# Antibody Fv design against a Phyllobacterium DUF982 domain-containing protein

Target: MDDLKFPNVPILGPRSGEHRLINSVNAALAFMLEHWLGETGPKRQIALDALESAIAGNVSAEDARTAFLYAADEAGILEPLDNRRAPA

Starting Fv, numbered sequentially along each chain: VH: QVQLVQSGAEVKKPGASVKVSCKASGYTFTSGQIHWVRQAPGQGLEWMGYINGYNGNTNYHQNFKDRVTMTRDTSISTAYMELSRLRSDDTAVYYCARYQFTRESPFVFDPWGQGTTVTVSS VL: DIVMSQSPSSLSASVGDRVTITCKSSQSVYFSFFKRNDLAWYQQKPGKSPKLLIYWASTLQSGVPDRFSGSGSGTDFTLTISSLQPEDFATYYCQQDKSSYTFGQGTKLEIK

Backbone model:
């Protein structure tokens, strides 16, 4: 199944000083399952569900991205959408 | 038109369980979540938890997580909430509500089911 | 959990009055990236389920009369009814879902 792409989401990575650009449903889901540390907030669970639903074709990639942005903002790892920041 | 229609009123004895259904229509059931909120007589709204319509993942409020089970049947677009070991203070109206996360209407309860009255008495 | 505190708990008013209900959260419900407050207002009439009035603190839901308005940011929010109508006598709840899912205790609006 082809990966659903969306505009870059700049986030702090799990390692000190690491920055990542997340640009797909599969990349967002993998990051949330493998590298998301700390307590679960409401938006993290919503984003997980939205990303899985997008893979299944029940939710658009744009809506899944929006859910992921809210989760990243909630967790304090969302960086400004500044195109001068290079991916890690 | 989006609708949530709940099962009828229930009368239960302490220690029993109740299972309330919530049938969705007018939208793609698997595209969102069904949340459950209860309201004791004369009291405010108390969030209980949700189930994702597609994958069945749940999230329960700490106060209910050892007594509540939420399930769904995607073939009939229906969500269920089961509350076990009932006590008299579980007497309440139980609502289901659709929770959307679209770019235009994210993170709201709309619409709500009509409510299911559960009375727990000796 | 974020605690939502409404004021007043009850209010008596007459048709035509301007009514203000406040809601205070124990922590900010502001999402800085989206520049939006994750705050909704619901109306509940006796024997009926709640009905969404306002989301994002100030955005009116489709079909809600424009005499309803919402304002505020961060932790302090206000629902205003500019000219009270007979059908507006109900209980009003604020709600947040930035941290868990919590409702204010409600404000009962009664006819004077």
């Amino acid at each position: 199944m082809d990966d659903l792409k969306f505009p870059n989401v700049p986030i702090l990575g799990p390692r000190s000083g690491e920055h990542r650009l997340i640009n797909s449903v599969n990349a967002a889901l993998a990051f949330m399952l493998e590298h998301w540390l700390g307590e679960t907030g409401p938006k993290r669970q919503i984003a997980l569900d939205a990303l899985e639903s997008a893979i299944a074709g029940n939710v658009s990639a744009e809506d899944a991205r929006t859910a992921f942005l809210y989760a990243a903002d909630e967790a304090g790892i969302l960086e400004p959408l500044d195109n001068r920041r290079a991916p890690a | 038109q989006v609708q949530l229609v709940q099962s009828g009123a229930e009368v239960k004895k302490p220690g029993a369980s109740v299972k309330v259904s919530c049938k969705a229509s007018g939208y793609t059931f698997t595209s969102g979540q069904i949340h459950w909120v209860r309201q004791a007589p004369g009291q405010g709204l108390e969030w209980m938890g949700y189930i994702n319509g597609y994958n069945g993942n749940t999230n329960y409020h700490q106060n209910f997580k050892d007594r509540v089970t939420m399930t769904r049947d995607t073939s009939i677009s229906t969500a269920y909430m089961e509350l076990s070991r009932l006590r008299s203070d579980d007497t309440a109206v139980y609502y289901c509500a659709r929770y959307q996360f679209t770019r235009e209407s994210p993170f709201v309860f709309d619409p709500w089911g009509q409510g299911t009255t559960v009375t727990v008495s000796s | 959990d974020i605690v939502m505190s409404q004021s007043p708990s009850s209010l008596s008013a007459s048709v035509g009055d301007r009514v203000t209900i406040t809601c205070k959260s124990s922590q900010s419900v502001y999402f800085s990236f989206f520049k939006r407050n994750d705050l909704a207002w619901y109306q509940q009439k006796p024997g009926k389920s709640p009905k969404l009035l306002i989301y994002w603190a100030s955005t009116l839901q489709s079909g809600v009369p424009d005499r309803f308005s919402g304002s505020g940011s961060g932790t302090d929010f206000t629902l205003t009814i500019s000219s009270l109508q007979p059908e507006d006598f109900a209980t009003y709840y604020c709600q947040q879902d930035k941290s868990s899912y919590t409702f204010g205790q409600g404000t009962k609006l009664e006819i004077k």

All structures and outcomes here were predicted rather than measured, and real binding may differ.

## Candidate 1

Heavy Y50F + light Y101D changed tyrosines resting against target Gln45 and Pro42, respectively. Here is what the pair did: it lowered predicted affinity, leaving the starting design as the incumbent. No reliable pose emerged, but aspartate was plausibly a poor partner for the nonpolar proline ring.

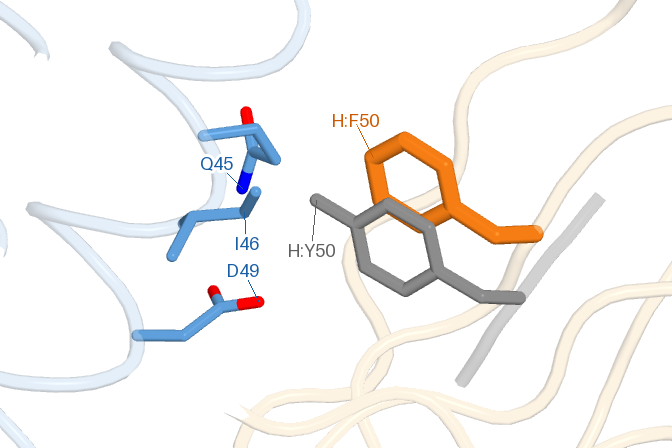
Heavy Y50F with target Gln45, Ile46 and Asp49 (old side chain gray, new orange, target blue). Here and below, any dashes link polar atoms that lie close in one sampled model; a bond that most other predictions lack is treated as absent in the text.

## Candidate 2

Heavy R103K + light D38F altered two sources of salt bridges: heavy Arg103 had paired with target Glu62 and Asp63, and light Asp38 with target Lys43. According to the model, binding decreased, and the incumbent stayed. The pose was uncertain; removing a countercharge for the target lysine may have contributed.

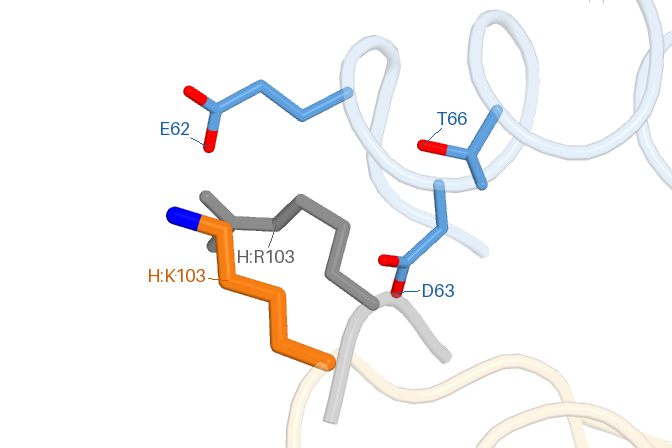
Heavy R103K laid onto the incumbent's pose, with target Glu62, Asp63 and Thr66.

## Candidate 3

The changes were heavy S31V + Y50A + R103I + light F31D. Heavy Ser31 had grazed target Asn58 and Val59, heavy Tyr50 had met target Gln45, and heavy Arg103 the acidic pair. Light Phe31 had contacted target Lys43, Tyr70, Asp73 and Glu74.

The set was predicted to be strongly unfavorable for binding and was dropped. No dependable structure resulted, but losing two rings and placing aspartate near target acids probably hurt.

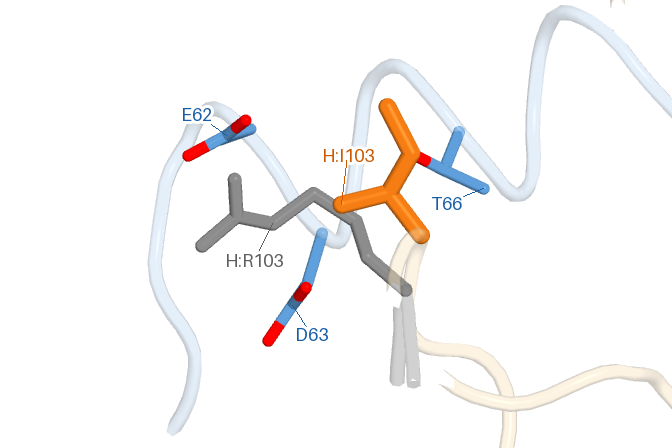
Heavy R103I with target Glu62, Asp63 and Thr66.

## Candidate 4

Light F33Y + S100I replaced a phenylalanine lying on target Leu69, Leu78 and Leu81 and a serine skimming target Pro42. The pair seemed to leave predicted affinity about intact and was not kept.

Light Tyr33 hydrogen-bonded to target Arg65 but left Leu78, while light Ile100 met target Pro42. Gains and losses elsewhere, including a broken hydrogen bond between heavy Gln33 and target Asp49, apparently evened the exchange.

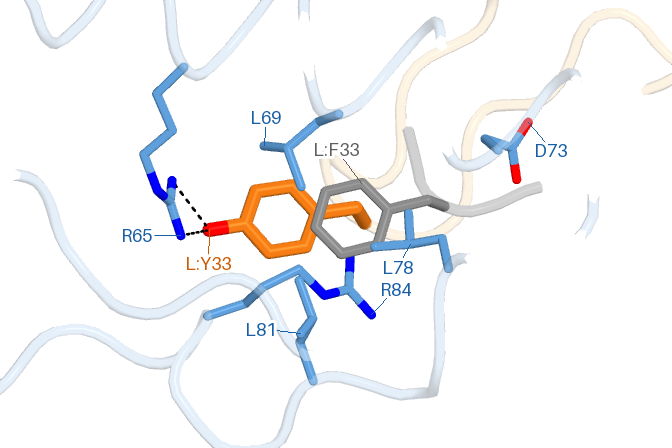
Light F33Y with target Arg65, Leu69, Leu78 and Leu81.

## Candidate 5

This candidate carried heavy Y50F + S105L + light K98R + Y101W. The heavy and light tyrosines had touched target Gln45 and Pro42, respectively. Heavy Ser105 had no stable partner, and light Lys98 had only brushed target Pro42, Lys43 and Glu74. Predicted affinity class: improved, making this the incumbent.

In a shifted pose, heavy Phe50 and light Trp101 both lay against target Pro42 and Ile46, and the former also retained Gln45. Light Arg98 formed a salt bridge with target Asp73, heavy Arg103 lost its bridge to target Asp63, and heavy Leu105 found no lasting contact. Broader nonpolar packing and the new charge pair probably helped, though no change was isolated.

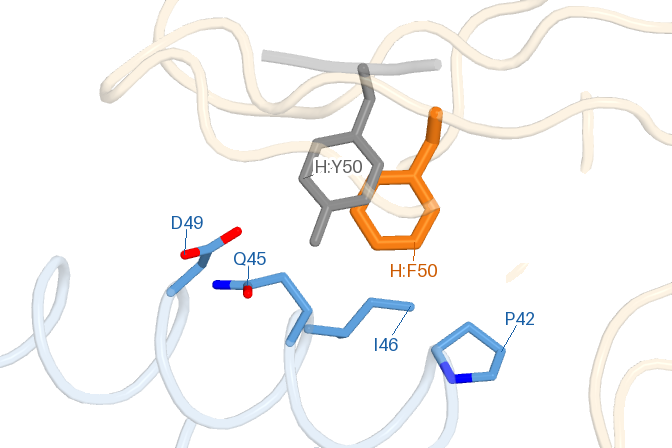
Heavy Y50F with target Pro42, Gln45, Ile46 and Asp49.

## Candidate 6

Heavy N52K + F107I + light D97Y + R98Y came next. Heavy Asn52 had hydrogen-bonded to target Asp49, and heavy Phe107 had covered target Thr66 and Tyr70. Light Asp97 had shared a backbone hydrogen bond with target Lys43, and light Arg98 had paired with target Asp73.

With these applied, modelled binding was sharply reduced, and the incumbent stood. No trustworthy pose showed why, though tyrosine could not have preserved the arginine's salt bridge.

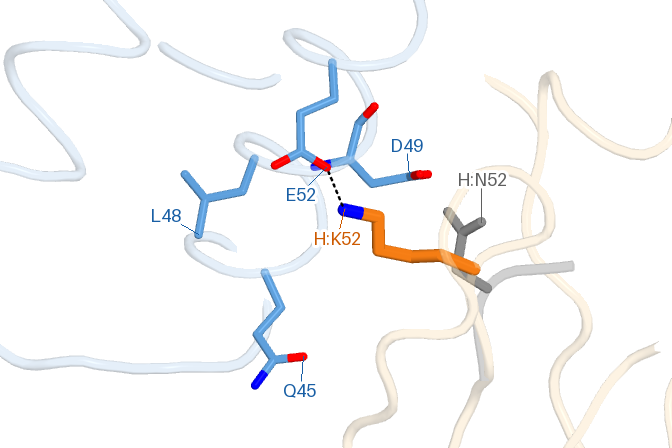
Heavy N52K with target Gln45, Leu48, Asp49 and Glu52.

## Candidate 7

Before heavy Q33E + F50Y + N52D + V108T, heavy Gln33 and Phe50 had both touched target Ile46, heavy Asn52 had bonded to target Asp49, and heavy Val108 had lacked a consistent contact. Here is what the set did: it greatly lowered predicted affinity and was discarded. The complex was unresolved, but two added carboxylates near target Asp49 suggested repulsion.

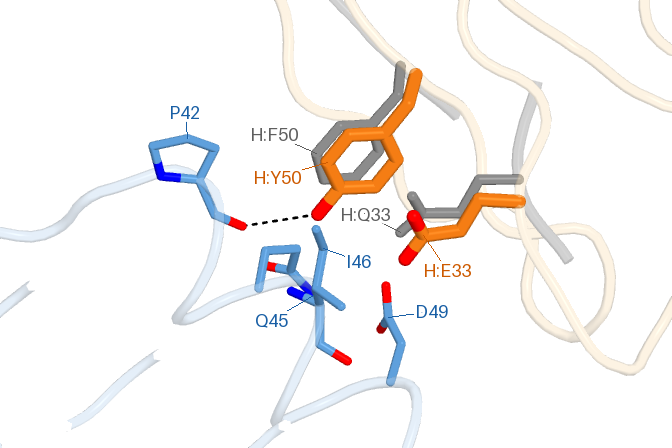
Heavy F50Y + Q33E with target Pro42, Gln45, Ile46 and Asp49.

## Candidate 8

Heavy F107K + light F31L replaced two rings contacting target Tyr70; the light ring had also reached target Leu69, Asp73 and Leu78. According to the model, binding decreased steeply, so the incumbent remained. Lost aromatic packing was a likely cause, although no firm pose confirmed it.

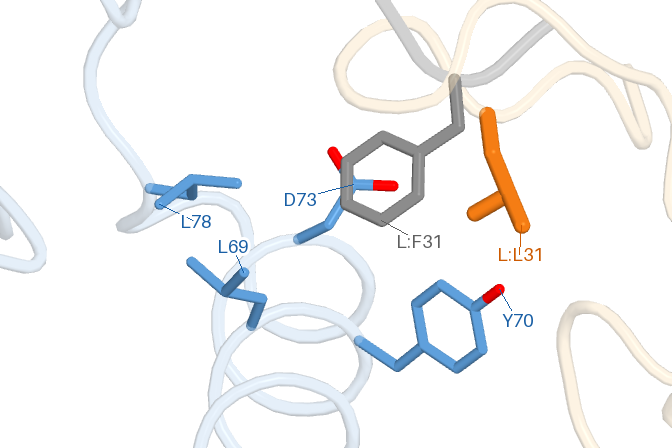
Light F31L with target Leu69, Tyr70, Asp73 and Leu78.

## Candidate 9

Heavy N57H + light F31W changed that same light ring and an asparagine that had touched target Gln45 and hydrogen-bonded to Asp49. The pair was computed to be unfavorable for binding and was set aside.

Heavy His57 hydrogen-bonded to both target residues. Light Trp31 kept target Tyr70 and Asp73 but lost both leucines, and light Arg36 lost a hydrogen bond to target Tyr70. The bulkier ring may have fitted this patch poorly.

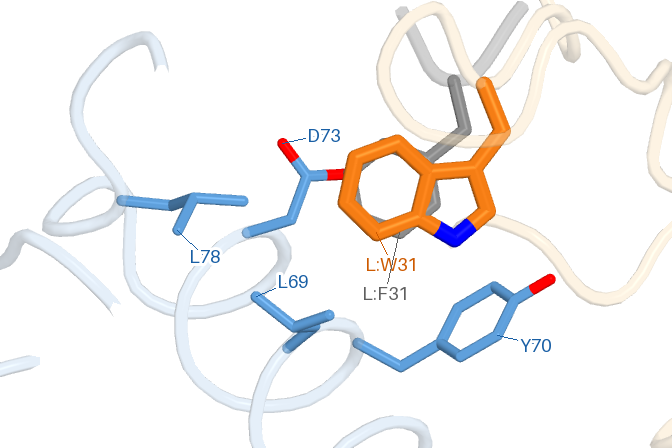
Light F31W with target Leu69, Tyr70, Asp73 and Leu78.

## Candidate 10

The changes were heavy T58S + R103K + light D97K + W101L. Heavy Thr58 had grazed target Gln45, and heavy Arg103 had engaged target Glu62 and Asp63. Both light residues had contacted target Lys43, with the tryptophan also covering Pro42 and Ile46.

The set seemed to diminish predicted affinity severely and was rejected. Placement was uncertain, but a new positive charge beside target Lys43 and a missing ring were plausible liabilities.

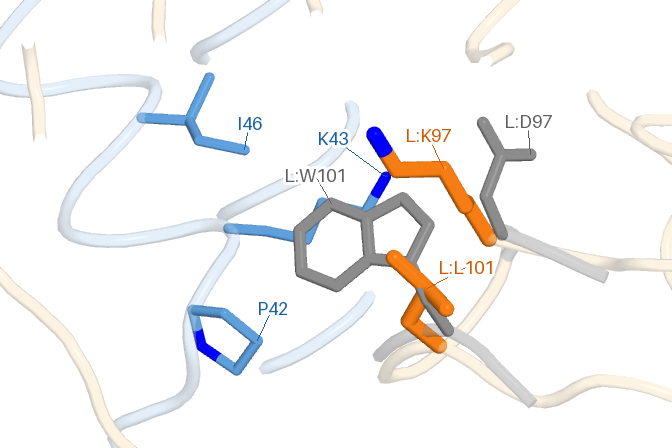
Light D97K + W101L laid onto the incumbent's pose, with target Pro42, Lys43 and Ile46.

## Candidate 11

Heavy Q33Y + T102L replaced a CDR-H1 glutamine resting on target Ile46 and a CDR-H3 threonine scarcely reaching target Asp63. Predicted affinity class: greatly improved, and both changes entered the incumbent.

Heavy Tyr33 kept the Ile46 contact and hydrogen-bonded to target Asp49, while heavy Leu102 remained peripheral. A ring tipped with a hydroxyl plausibly suited these neighboring nonpolar and acidic groups, though neither change was tested alone.

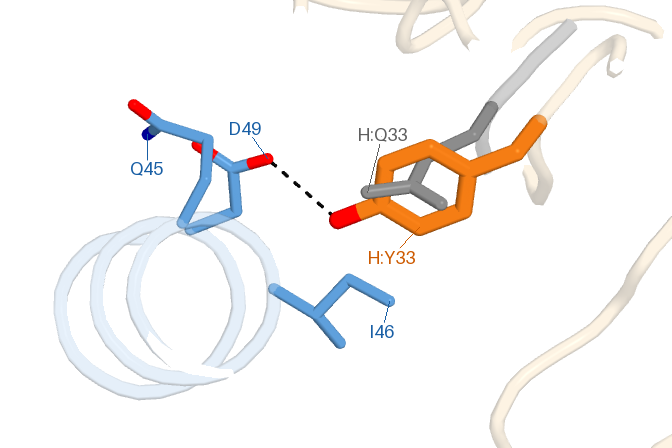
Heavy Q33Y with target Gln45, Ile46 and Asp49.

## Candidate 12

Heavy F50V + light F34W + S100N + W101M altered three residues around target Pro42, along with light Phe34, which had lain on target Thr66, Leu69 and Tyr70. With these applied, expected binding was much reduced, and the incumbent held. The model settled on no clear pose; stripping two rings from around the proline may have loosened the fit.

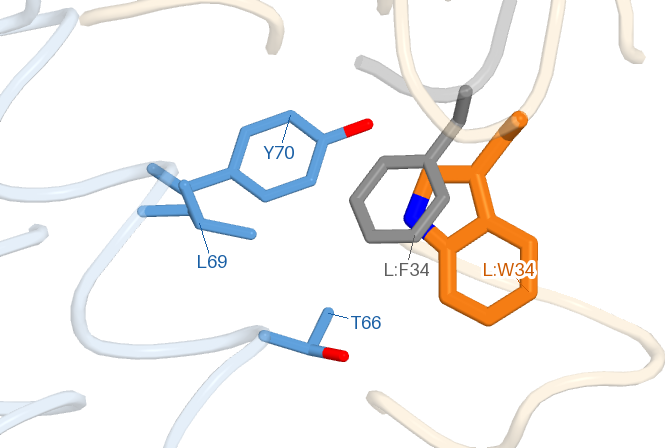
Light F34W laid onto the incumbent's pose, with target Thr66, Leu69 and Tyr70.

## Candidate 13

Heavy N52K + light F33R replaced a hydrogen-bond partner of target Asp49 and a ring among target Pro10, Leu69, Leu78 and Leu81. Here is what the pair did: it lowered predicted affinity and was not retained.

Heavy Lys52 hardly reached target Asp49 despite its opposite charge. Light Arg33 kept only target Leu69 and Leu81 and sat near target Arg65. The lost bond, thinner packing and like-charge repulsion could each have contributed.

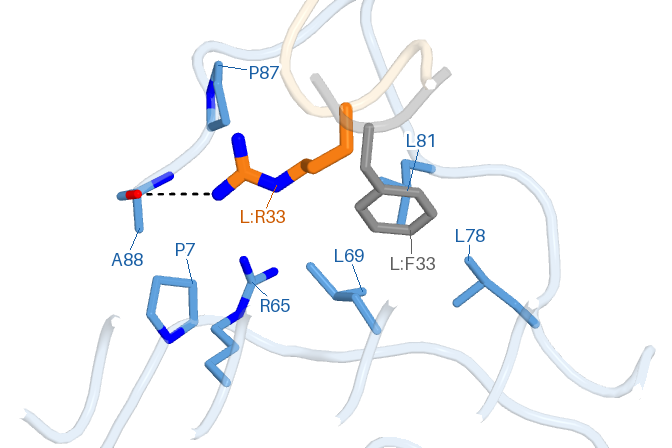
Light F33R with target Arg65, Leu69, Leu78 and Leu81.

## Candidate 14

Heavy R103H + light W101Y changed an arginine that had made a salt bridge with target Glu62 and a backbone hydrogen bond with Asp63, and a tryptophan on target Pro42, Lys43 and Ile46. According to the model, binding increased, and this became the incumbent.

Heavy His103 kept the backbone bond, hydrogen-bonded to both acids and nestled against target Glu62 and Thr66. The restored light Tyr101 retained target Pro42 and Lys43 but not Ile46. Histidine's compact polar ring may have fitted better than a long cation, though the two changes' effects could not be separated.

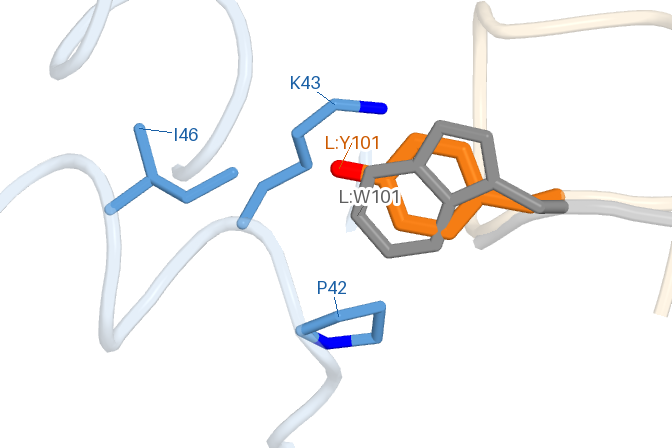
Light W101Y with target Pro42, Lys43 and Ile46.

## Candidate 15

This candidate carried heavy F50W + N57F + L102Q + light F31Q. Heavy Phe50 had covered target Pro42, Gln45 and Ile46, heavy Asn57 had bonded to target Asp49, and heavy Leu102 had touched target Asp63. Light Phe31 had contacted target Leu69, Tyr70 and Asp73. The set was predicted to be highly unfavorable for binding and was dropped.

Heavy Trp50 gained a hydrogen bond to the target Pro42 backbone, and light Gln31 gained one to target Asp73 while leaving Leu69. Heavy Phe57 lost the Asp49 bond, heavy Gln102 only skimmed target Asp63, and heavy Phe101 left target Ile46. The new bonds apparently could not repay these losses.

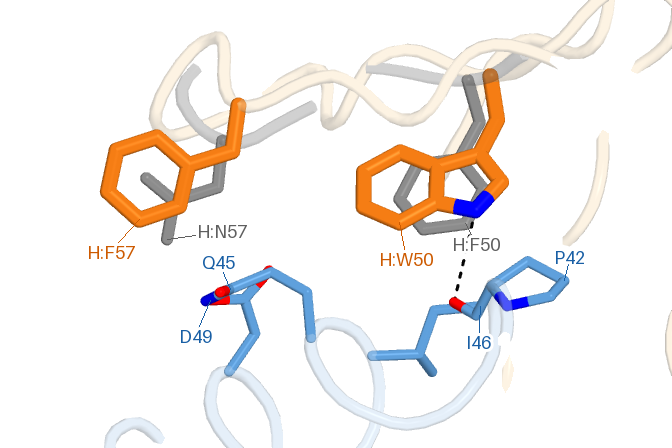
Heavy F50W + N57F with target Pro42, Gln45, Ile46 and Asp49.

## What the predictions favored

Candidate 14 was the best design, with far better predicted binding than the start. It carried heavy Q33Y + Y50F + R103H + T102L + S105L + light K98R.

Final sequence: VH: QVQLVQSGAEVKKPGASVKVSCKASGYTFTSGYIHWVRQAPGQGLEWMGFINGYNGNTNYHQNFKDRVTMTRDTSISTAYMELSRLRSDDTAVYYCARYQFLHELPFVFDPWGQGTTVTVSS VL: DIVMSQSPSSLSASVGDRVTITCKSSQSVYFSFFKRNDLAWYQQKPGKSPKLLIYWASTLQSGVPDRFSGSGSGTDFTLTISSLQPEDFATYYCQQDRSSYTFGQGTKLEIK

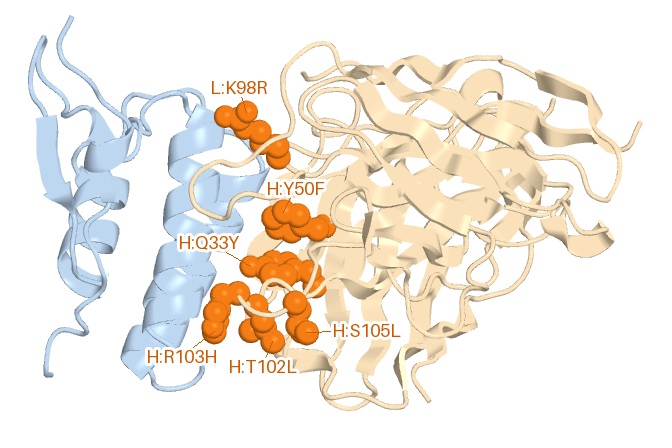
The final complex, with the target pale blue, the binder pale orange and side chains differing from the start as orange spheres.

The predictions favored aromatic cover on two target patches. Heavy Tyr33, heavy Phe50 and light Tyr101 covered the target's Pro42 to Ile46 stretch. Phenylalanines at light 31, 33 and 34 and heavy 107 covered target Tyr70 and the nearby leucines, while heavy Phe101 spanned both patches.

Around these, the favored design offered neutral hydrogen-bond donors to target Asp49 (heavy Tyr33, Asn52, Asn55 and Asn57) and heavy His103 to target Glu62 and Asp63. Light Asp97 and Arg98 supplied countercharges for target Lys43 and Asp73, respectively.

Because changes always came in groups, single-position preferences remained inferences. Overall, the predictions disfavored replacing interface rings with nonaromatic side chains, placing like charges near target Asp49, Lys43 or Arg65, and giving up nonpolar packing for extra hydrogen bonds.